Q: The target is human gamma-crystallin S: SKTGTKITFYEDKNFQGRRYDCDCDCADFHTYLSRCNSIKVEGGTWAVYERPNFAGYMYILPQGEYPEYQRWMGLNDRLSSCRAVHLPSGGQYKIQIFEKGDFSGQMYETTEDCPSIMEQFHMREIHSCKVLEGVWIFYELPNYRGRQYLLDKKEYRKPIDWGAASPAVQSFRRIVE
The starting minibinder is: MSDAEYRALAKRLLERLEEVVDNDPYMGPARKRWLKYMFRDIYKGSPPKDAAEALAEHLAMLA

Predicted complex (target, then binder):
Amino acid sequence: SKTGTKITFYEDKNFQGRRYDCDCDCADFHTYLSRCNSIKVEGGTWAVYERPNFAGYMYILPQGEYPEYQRWMGLNDRLSSCRAVHLPSGGQYKIQIFEKGDFSGQMYETTEDCPSIMEQFHMREIHSCKVLEGVWIFYELPNYRGRQYLLDKKEYRKPIDWGAASPAVQSFRRIVE
Amino acid sequence: MSDAEYRALAKRLLERLEEVVDNDPYMGPARKRWLKYMFRDIYKGSPPKDAAEALAEHLAMLA
């Protein structure tokens, strides 16, 4: 395992200005740092969120440096919460997606990324899912665009269980190291 | 624009994106692989117009 998990948020670009260090999940750091324009991920992989309590837009940041918010594909300098992502040892991935809530309706299982659920599965939306192996990202739009949602290894009976207000998911992919 | 023309455009965008990723001095090797696989999957797995539009959007955000 890594020597530690650590992420540092900086107010200004190029790792300048006020900073906030974090080594565990943080539900709200906005009072310490109201804007974030650069980040160093020194250990672990992190999910960072626009709003407190792991809400709003989310971005996945593997270890490395991010001298400006465009480098994490961000739309602006607003970040308020973060949590560590626990990647699978051994690299196994498996997910089941369901047409209806509570694991009902047509089910499809895959171990691979999906750029369009309509093209691959003829599905319009995902209402529930089970992450059997690995960690996954759901995307609102095809081709890995739009809002992102992090899914750990567990069962999600309805969209709110993965943080979404609607079942609109059109693509998904694995978080690989 | 025809499907063939969109496919050619998507290919050029993919090549540009991979160049941007490969030349990034801050990005670690895992993130580089993860992004390049995503771009390739978009190129291969989507209709030509959709692929070109998605790759252009990713390029605009990354570059």
């Amino acid at each position: 395992s890594k020597t530690g998990t650590k992420i540092t948020f900086y107010e200004d670009k190029n790792f300048q200005g006020r900073r906030y260090d974090c080594d565990c999940d943080c539900a709200d750091f906005h009072t310490y740092l109201s804007r974030c324009n650069s980040i160093k991920v020194e250990g672990g992989t992190w999910a960072v969120y626009e709003r407190p309590n792991f809400a709003g837009y989310m971005y996945i940041l593997p270890q490395g440096e991010y001298p400006e918010y465009q480098r994490w594909m961000g739309l602006n300098d607003r970040l308020s919460s973060c949590r560590a992502v626990h990647l699978p040892s051994g690299g196994q991935y498996k997910i089941q997606i369901f047409e209806k809530g509570d694991f009902s309706g047509q089910m499809y299982e895959t171990t691979e990324d999906c750029p369009s659920i309509m093209e691959q599965f003829h599905m319009r939306e995902i209402h529930s899912c089970k992450v059997l192996e690995g960690v996954w990202i759901f995307y609102e739009l095809p081709n890995y665009r739009g809002r992102q949602y992090l899914l750990d290894k567990k069962e999600y009976r309805k969209p709110i269980d993965w943080g979404a207000a609607s079942p609109a998911v059109q693509s998904f992919r694995r978080i690989v190291e | 624009m025809s499907d063939a023309e969109y496919r050619a455009l998507a290919k050029r965008l993919l090549e540009r994106l991979e160049e941007v990723v490969d030349n990034d001095p801050y990005m670690g090797p895992a993130r580089k692989r993860w992004l390049k696989y995503m771009f390739r999957d978009i190129y291969k797995g989507s209709p030509p117009k959709d692929a070109a539009e998605a790759l252009a959007e990713h390029l605009a955000m990354l570059a």
How does it sit on the target?

A: It has three helices but no reliably predicted placement. Every structure and effect described here is computed, not measured.

Q: What happens with Tyr26→Phe, Arg31→Trp and Met38→Glu in the binder?

A: They probably reduce predicted affinity. The mutations fall in a loop and helix 2, but with neither design clearly placed, contacts cannot say why.

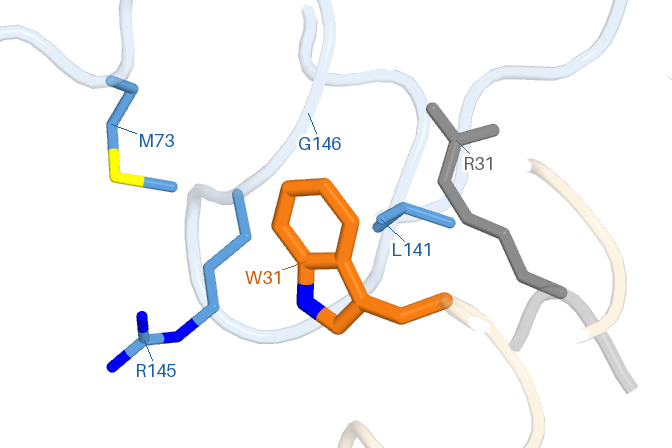
Arg31→Trp near target Met73 and Arg145, with the old binder overlaid on the new pose (old side chain gray, new orange, target blue). Each close-up shows one of several predicted models, with close polar atoms joined by dashes; the description keeps to bonds found in a majority of the models.

Q: And Gly28→Tyr, Ala30→Asn and Ala54→Glu?

A: These, too, are tentatively expected to reduce affinity. Enlarging small residues in the loop and helices 2 and 3 leaves the placement unresolved, so the start remains the working design.

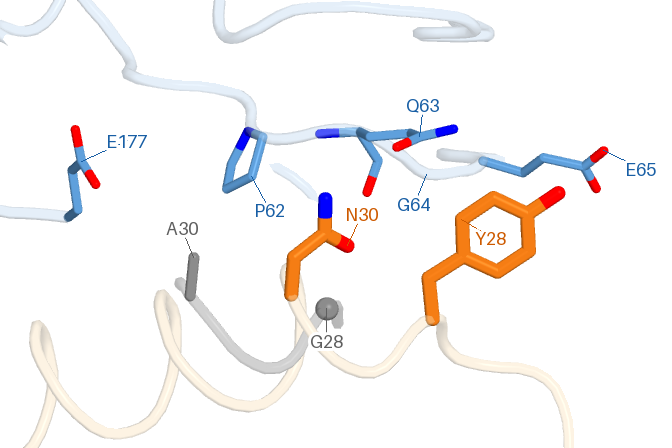
Gly28→Tyr and Ala30→Asn beside target Pro62, Gln63 and Glu177.

Q: What about Ala30→Val, Arg31→Lys and Met38→Arg, all in helix 2?

A: Predicted affinity is probably reduced again, and there is still no dependable interface to interpret.

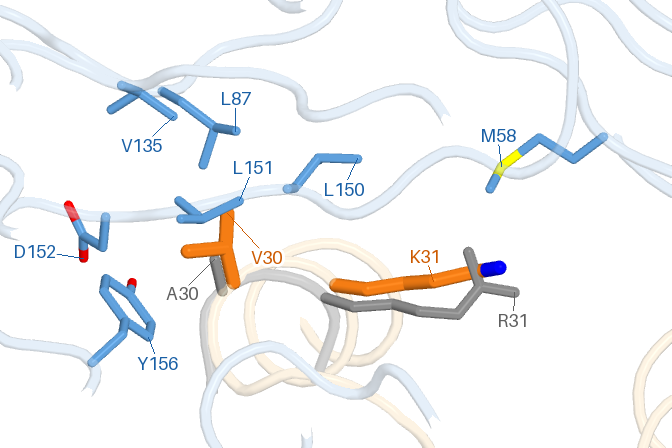
Arg31→Lys and Ala30→Val near target Leu150 and Asp152, with the old binder overlaid on the new pose.

Q: What does His58→Tyr do in helix 3?

A: It is expected to enhance affinity, and this variant becomes the working design. The binder now takes a defined position, with Tyr58 against target Met73 and Arg145 and hydrogen-bonded to the backbone of target Tyr144. Tyrosine's larger ring and farther-reaching hydroxyl plausibly provide an anchor that histidine cannot.

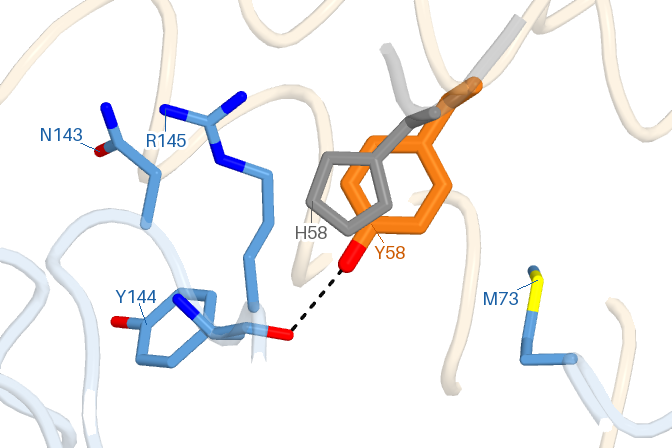
His58→Tyr among target Met73, Tyr144 and Arg145.

Q: How do Trp34→Ala and Asp41→Phe fare in helix 2?

A: They are expected to reduce affinity sharply. Trp34 lies against target Ile60, Pro62, Ile137 and Arg173, a largely nonpolar patch that alanine is too small to cover. Phenylalanine cannot reproduce Asp41's hydrogen bond to target Tyr144. Either loss could explain why the placement becomes uncertain.

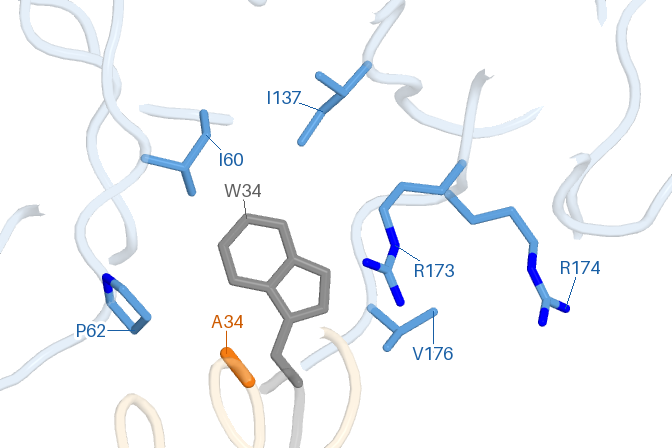
Trp34→Ala with target Ile60, Pro62, Ile137 and Arg173.

Q: And Ala30→Pro, Tyr37→Ser and Lys44→Arg, along the same helix?

A: A slight enhancement of affinity is expected, so all three carry forward. Ser37 hydrogen-bonds to target Arg173, which tyrosine only grazes. Pro30 has less contact with target Glu177 than alanine does, but may suit the start of the helix. Neither residue at binder position 44 steadily meets the target. No mutation can be credited individually.

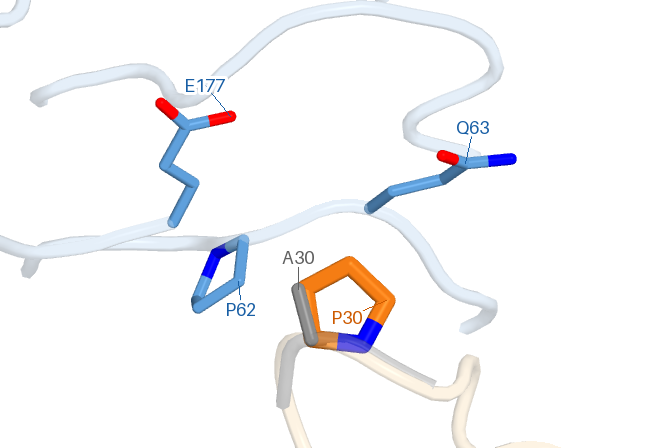
Ala30→Pro near target Pro62, Gln63 and Glu177.

Q: What comes of Arg31→Val with Asp41→Ser?

A: Affinity is expected to stay about level, and the working design stands. Val31 trades arginine's hydrogen bond to the backbone of target Arg71 for a backbone-to-backbone one with target Gln63. Ser41 removes a negative charge near target Asp113 and hydrogen-bonds to target Tyr144. However, binder Tyr26 loses its hold on target Glu65, perhaps offsetting any gain.

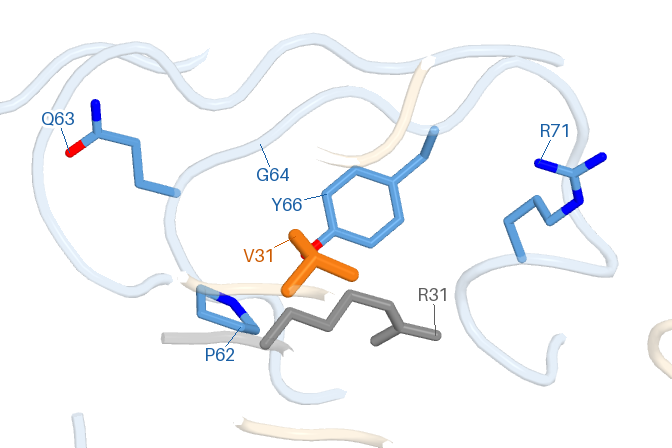
Arg31→Val with target Gln63, Tyr66 and Arg71.

Q: What if Arg31→Val is paired with Met61→Ile?

A: That pair is expected to reduce affinity greatly. In the working design, Arg31 rests on target Pro62 and Tyr66, and Met61, in helix 3, on target Met73. The variant cannot be placed reliably, leaving the cause unclear.

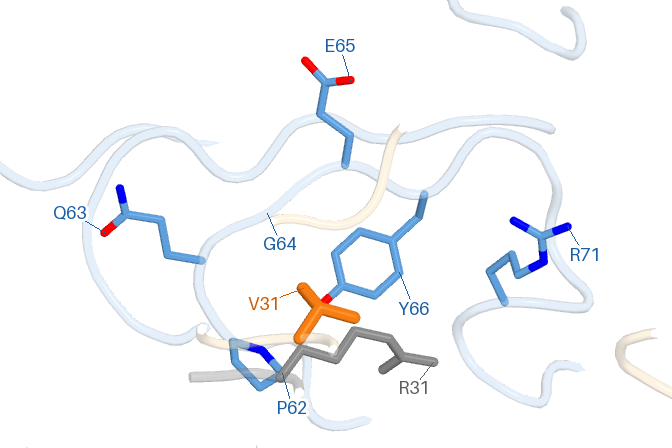
Arg31→Val beside target Pro62, Glu65 and Tyr66.

Q: And Arg31→Gln with Ile42→Met?

A: Little change in affinity is expected, and neither is kept. The shorter Gln31 retains only target Tyr66, while Met42, hydrophobic like isoleucine, still lies against target Asn143 and Tyr144. Binder Tyr58 loses its hydrogen bonds to the target backbone, but binder Trp34 gains contact with target Ile60, possibly compensating.

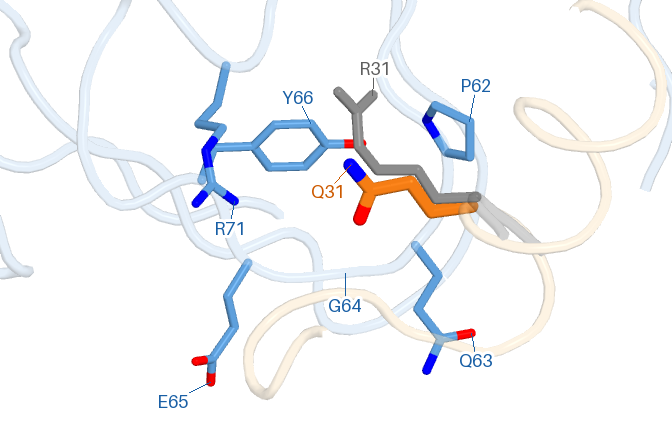
Arg31→Gln near target Pro62, Tyr66 and Arg71.

Q: What about Arg31→Val, Asp41→Ser and Pro47→Ser together?

A: They are expected to enhance affinity greatly, giving a new working design. Val31 keeps contact with target Pro62, and Ser41 both touches and hydrogen-bonds to target Tyr144, without aspartate's charge near target Asp113. Since those two mutations are about neutral as a pair, Pro47→Ser makes the difference in this setting. Yet serine merely brushes target Glu119, where proline sits snugly, so its contacts do not explain the gain. Perhaps a more flexible loop lets the helices settle.

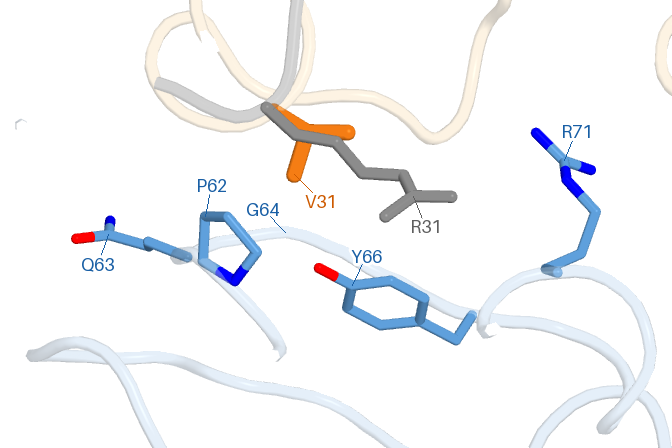
Arg31→Val alongside target Pro62, Gln63 and Tyr66.

Q: Does Glu15→Asp in helix 1 matter?

A: Expected affinity is essentially unchanged, so Glu15 stays. Neither side chain has a lasting target contact, and the charge is the same.

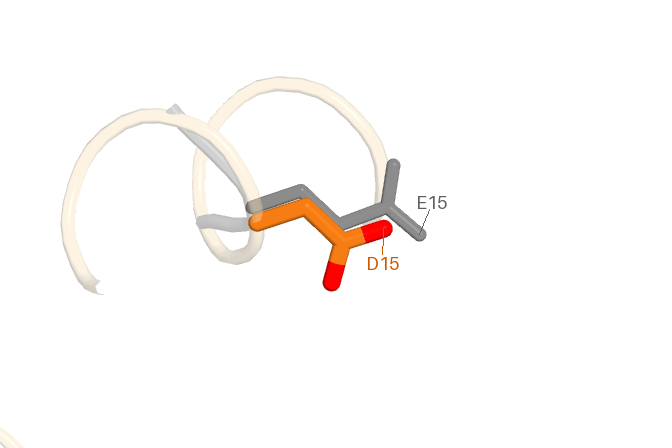
Glu15→Asp, with no target residue close enough to draw.

Q: What does Pro30→Thr do?

A: A large reduction in affinity is expected. Proline rests on target Gln63, which threonine only skims. The preceding binder loop also suffers: Asp24 loses its salt bridge to target Arg71, and Tyr26 loses contact with target Phe15 and its backbone hydrogen bond to target Glu65. Proline's rigidity may hold that loop in position.

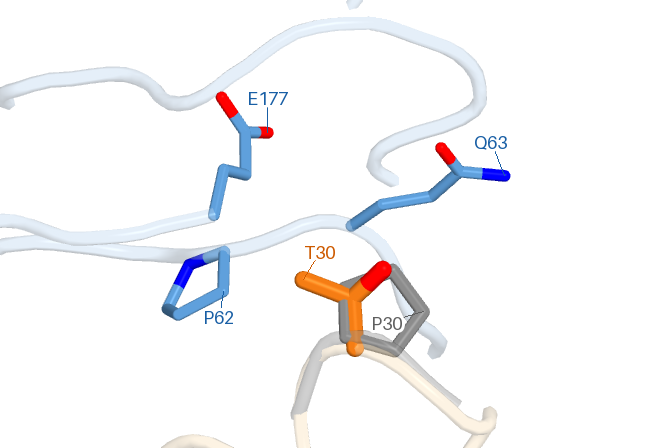
Pro30→Thr beside target Pro62, Gln63 and Glu177.

Q: And Trp34→His?

A: It is expected to reduce affinity steeply. Tryptophan spans target Ile60, Pro62, Ile137, Arg173 and Ile175, whereas the histidine variant has no settled placement. A smaller, more polar ring probably covers this patch poorly.

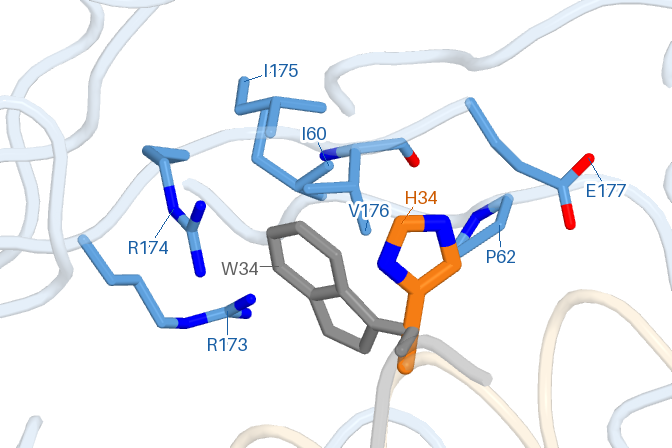
Trp34→His among target Ile60, Pro62, Arg173 and Ile175.

Q: How about Pro30→Val, Lys32→Arg and Ser46→Ala?

A: Expected affinity is greatly reduced. The variant gives up proline's ring against target Gln63 and the loop hydroxyl that hydrogen-bonds to target Asn143, while Lys32 has no steady contact to lose. The binder's position becomes uncertain, and the three effects cannot be separated.

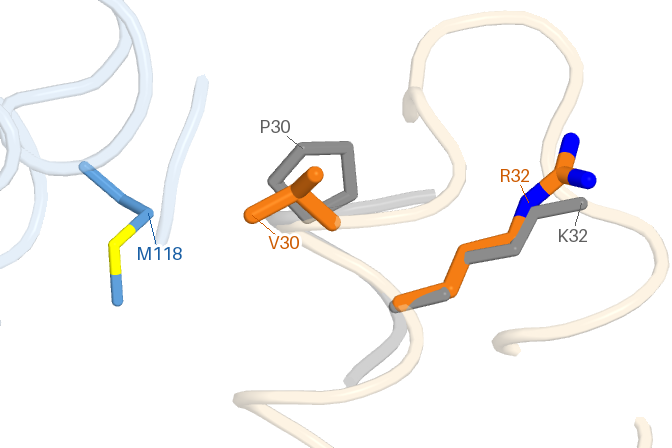
Pro30→Val and Lys32→Arg with target Met118, the old binder overlaid on the new pose.

Q: What happens with Trp34→Tyr?

A: This is expected to reduce affinity, so tryptophan stays. Tyrosine preserves contact with target Ile60, Pro62 and Arg173 but misses target Ile137 and Ile175. The penalty is milder than histidine's, suggesting that broad nonpolar coverage matters here.

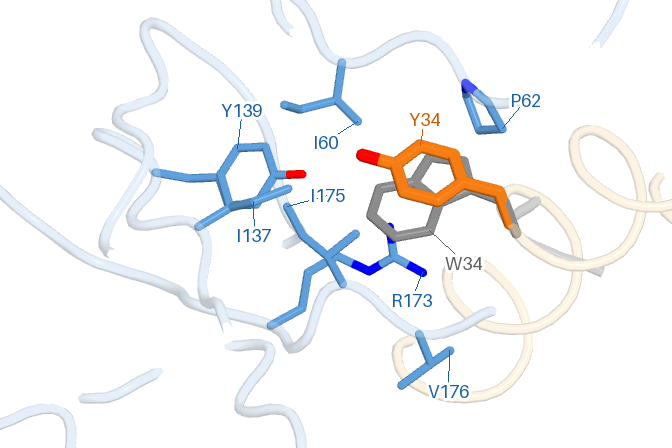
Trp34→Tyr with target Ile60, Ile137, Arg173 and Ile175.

Q: And Lys32→Arg with Met61→Ile?

A: The pair is expected to enhance affinity and joins the working design. Ile61 meets target Met73 just as methionine does, and binder position 32 still has no steady partner, so contacts offer no explanation. Each mutation also appears in an earlier, much poorer variant, which suggests that context matters.

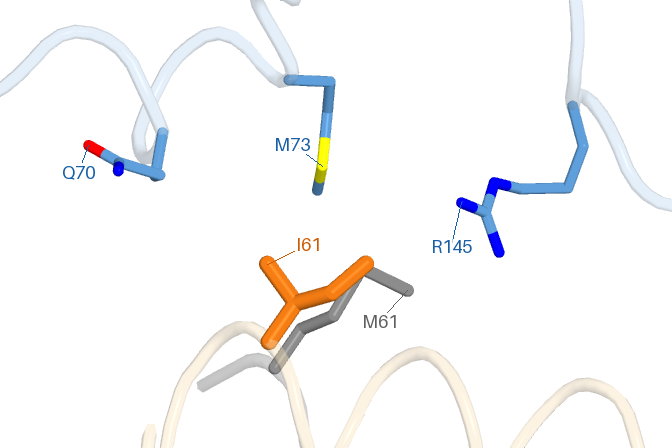
Met61→Ile near target Gln70, Met73 and Arg145.

Q: What about Trp34→Glu, Tyr58→Trp and Ile61→Arg?

A: Together they are expected to reduce affinity severely. Charged side chains replace those covering the target's Ile60 patch and Met73, and binder position 58 loses the hydroxyl suited to the backbone of target Asn143 and Tyr144. Any of these might account for the lack of a clear placement.

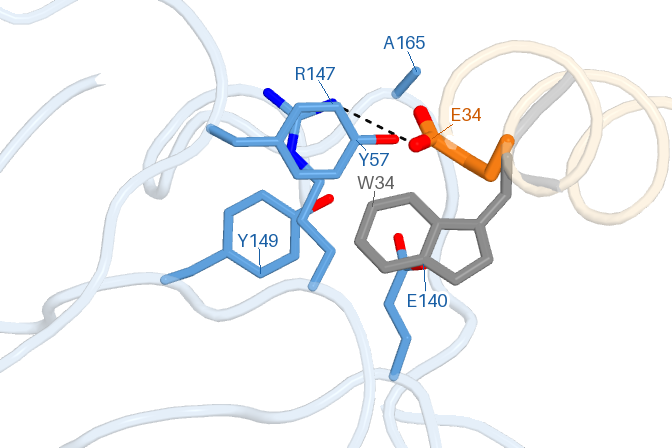
Trp34→Glu near target Tyr57, Glu140 and Arg147, with the old binder overlaid on the new pose.

Q: Which design is best overall?

A: The one carrying Ala30→Pro, Arg31→Val, Lys32→Arg, Tyr37→Ser, Asp41→Ser, Lys44→Arg, Pro47→Ser, His58→Tyr and Met61→Ile. Its interface is confidently modelled, and its predicted affinity is far above the start's.

Its sequence is: MSDAEYRALAKRLLERLEEVVDNDPYMGPPVRRWLKSMFRSIYRGSSPKDAAEALAEYLAILA

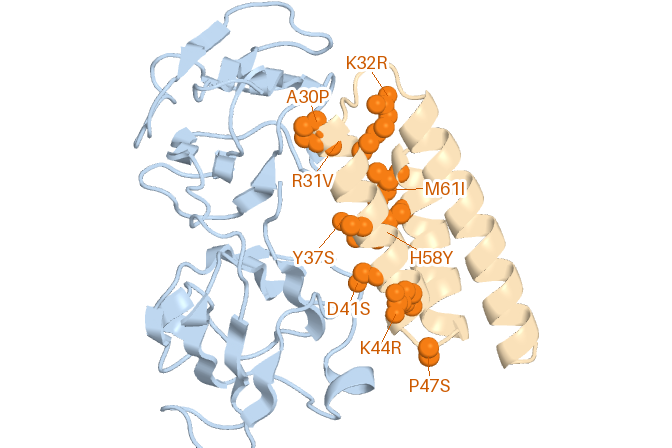
The final complex, with the target pale blue, the binder pale orange and side chains that differ from the start as orange spheres.

Q: What does this target want from a binder?

A: The predictions favor two aromatic anchors: binder Trp34 across the nonpolar patch around target Ile60, Ile137 and Ile175, and binder Tyr58 against target Met73 and Arg145, hydrogen-bonding to the nearby backbone. They also favor a rigid Pro30, just after the binder loop that meets target Glu65 and Arg71.

Other preferences emerge only in combinations. These are small hydroxyl-bearing residues at binder positions 37 and 41, facing target Arg173 and Tyr144; branched hydrophobic ones at binder positions 31 and 61, facing target Pro62 and Met73; and serine rather than proline at binder position 47. The predictions argue against shrinking Trp34, replacing Pro30 or, less conclusively, putting charges at the binder's hydrophobic contacts.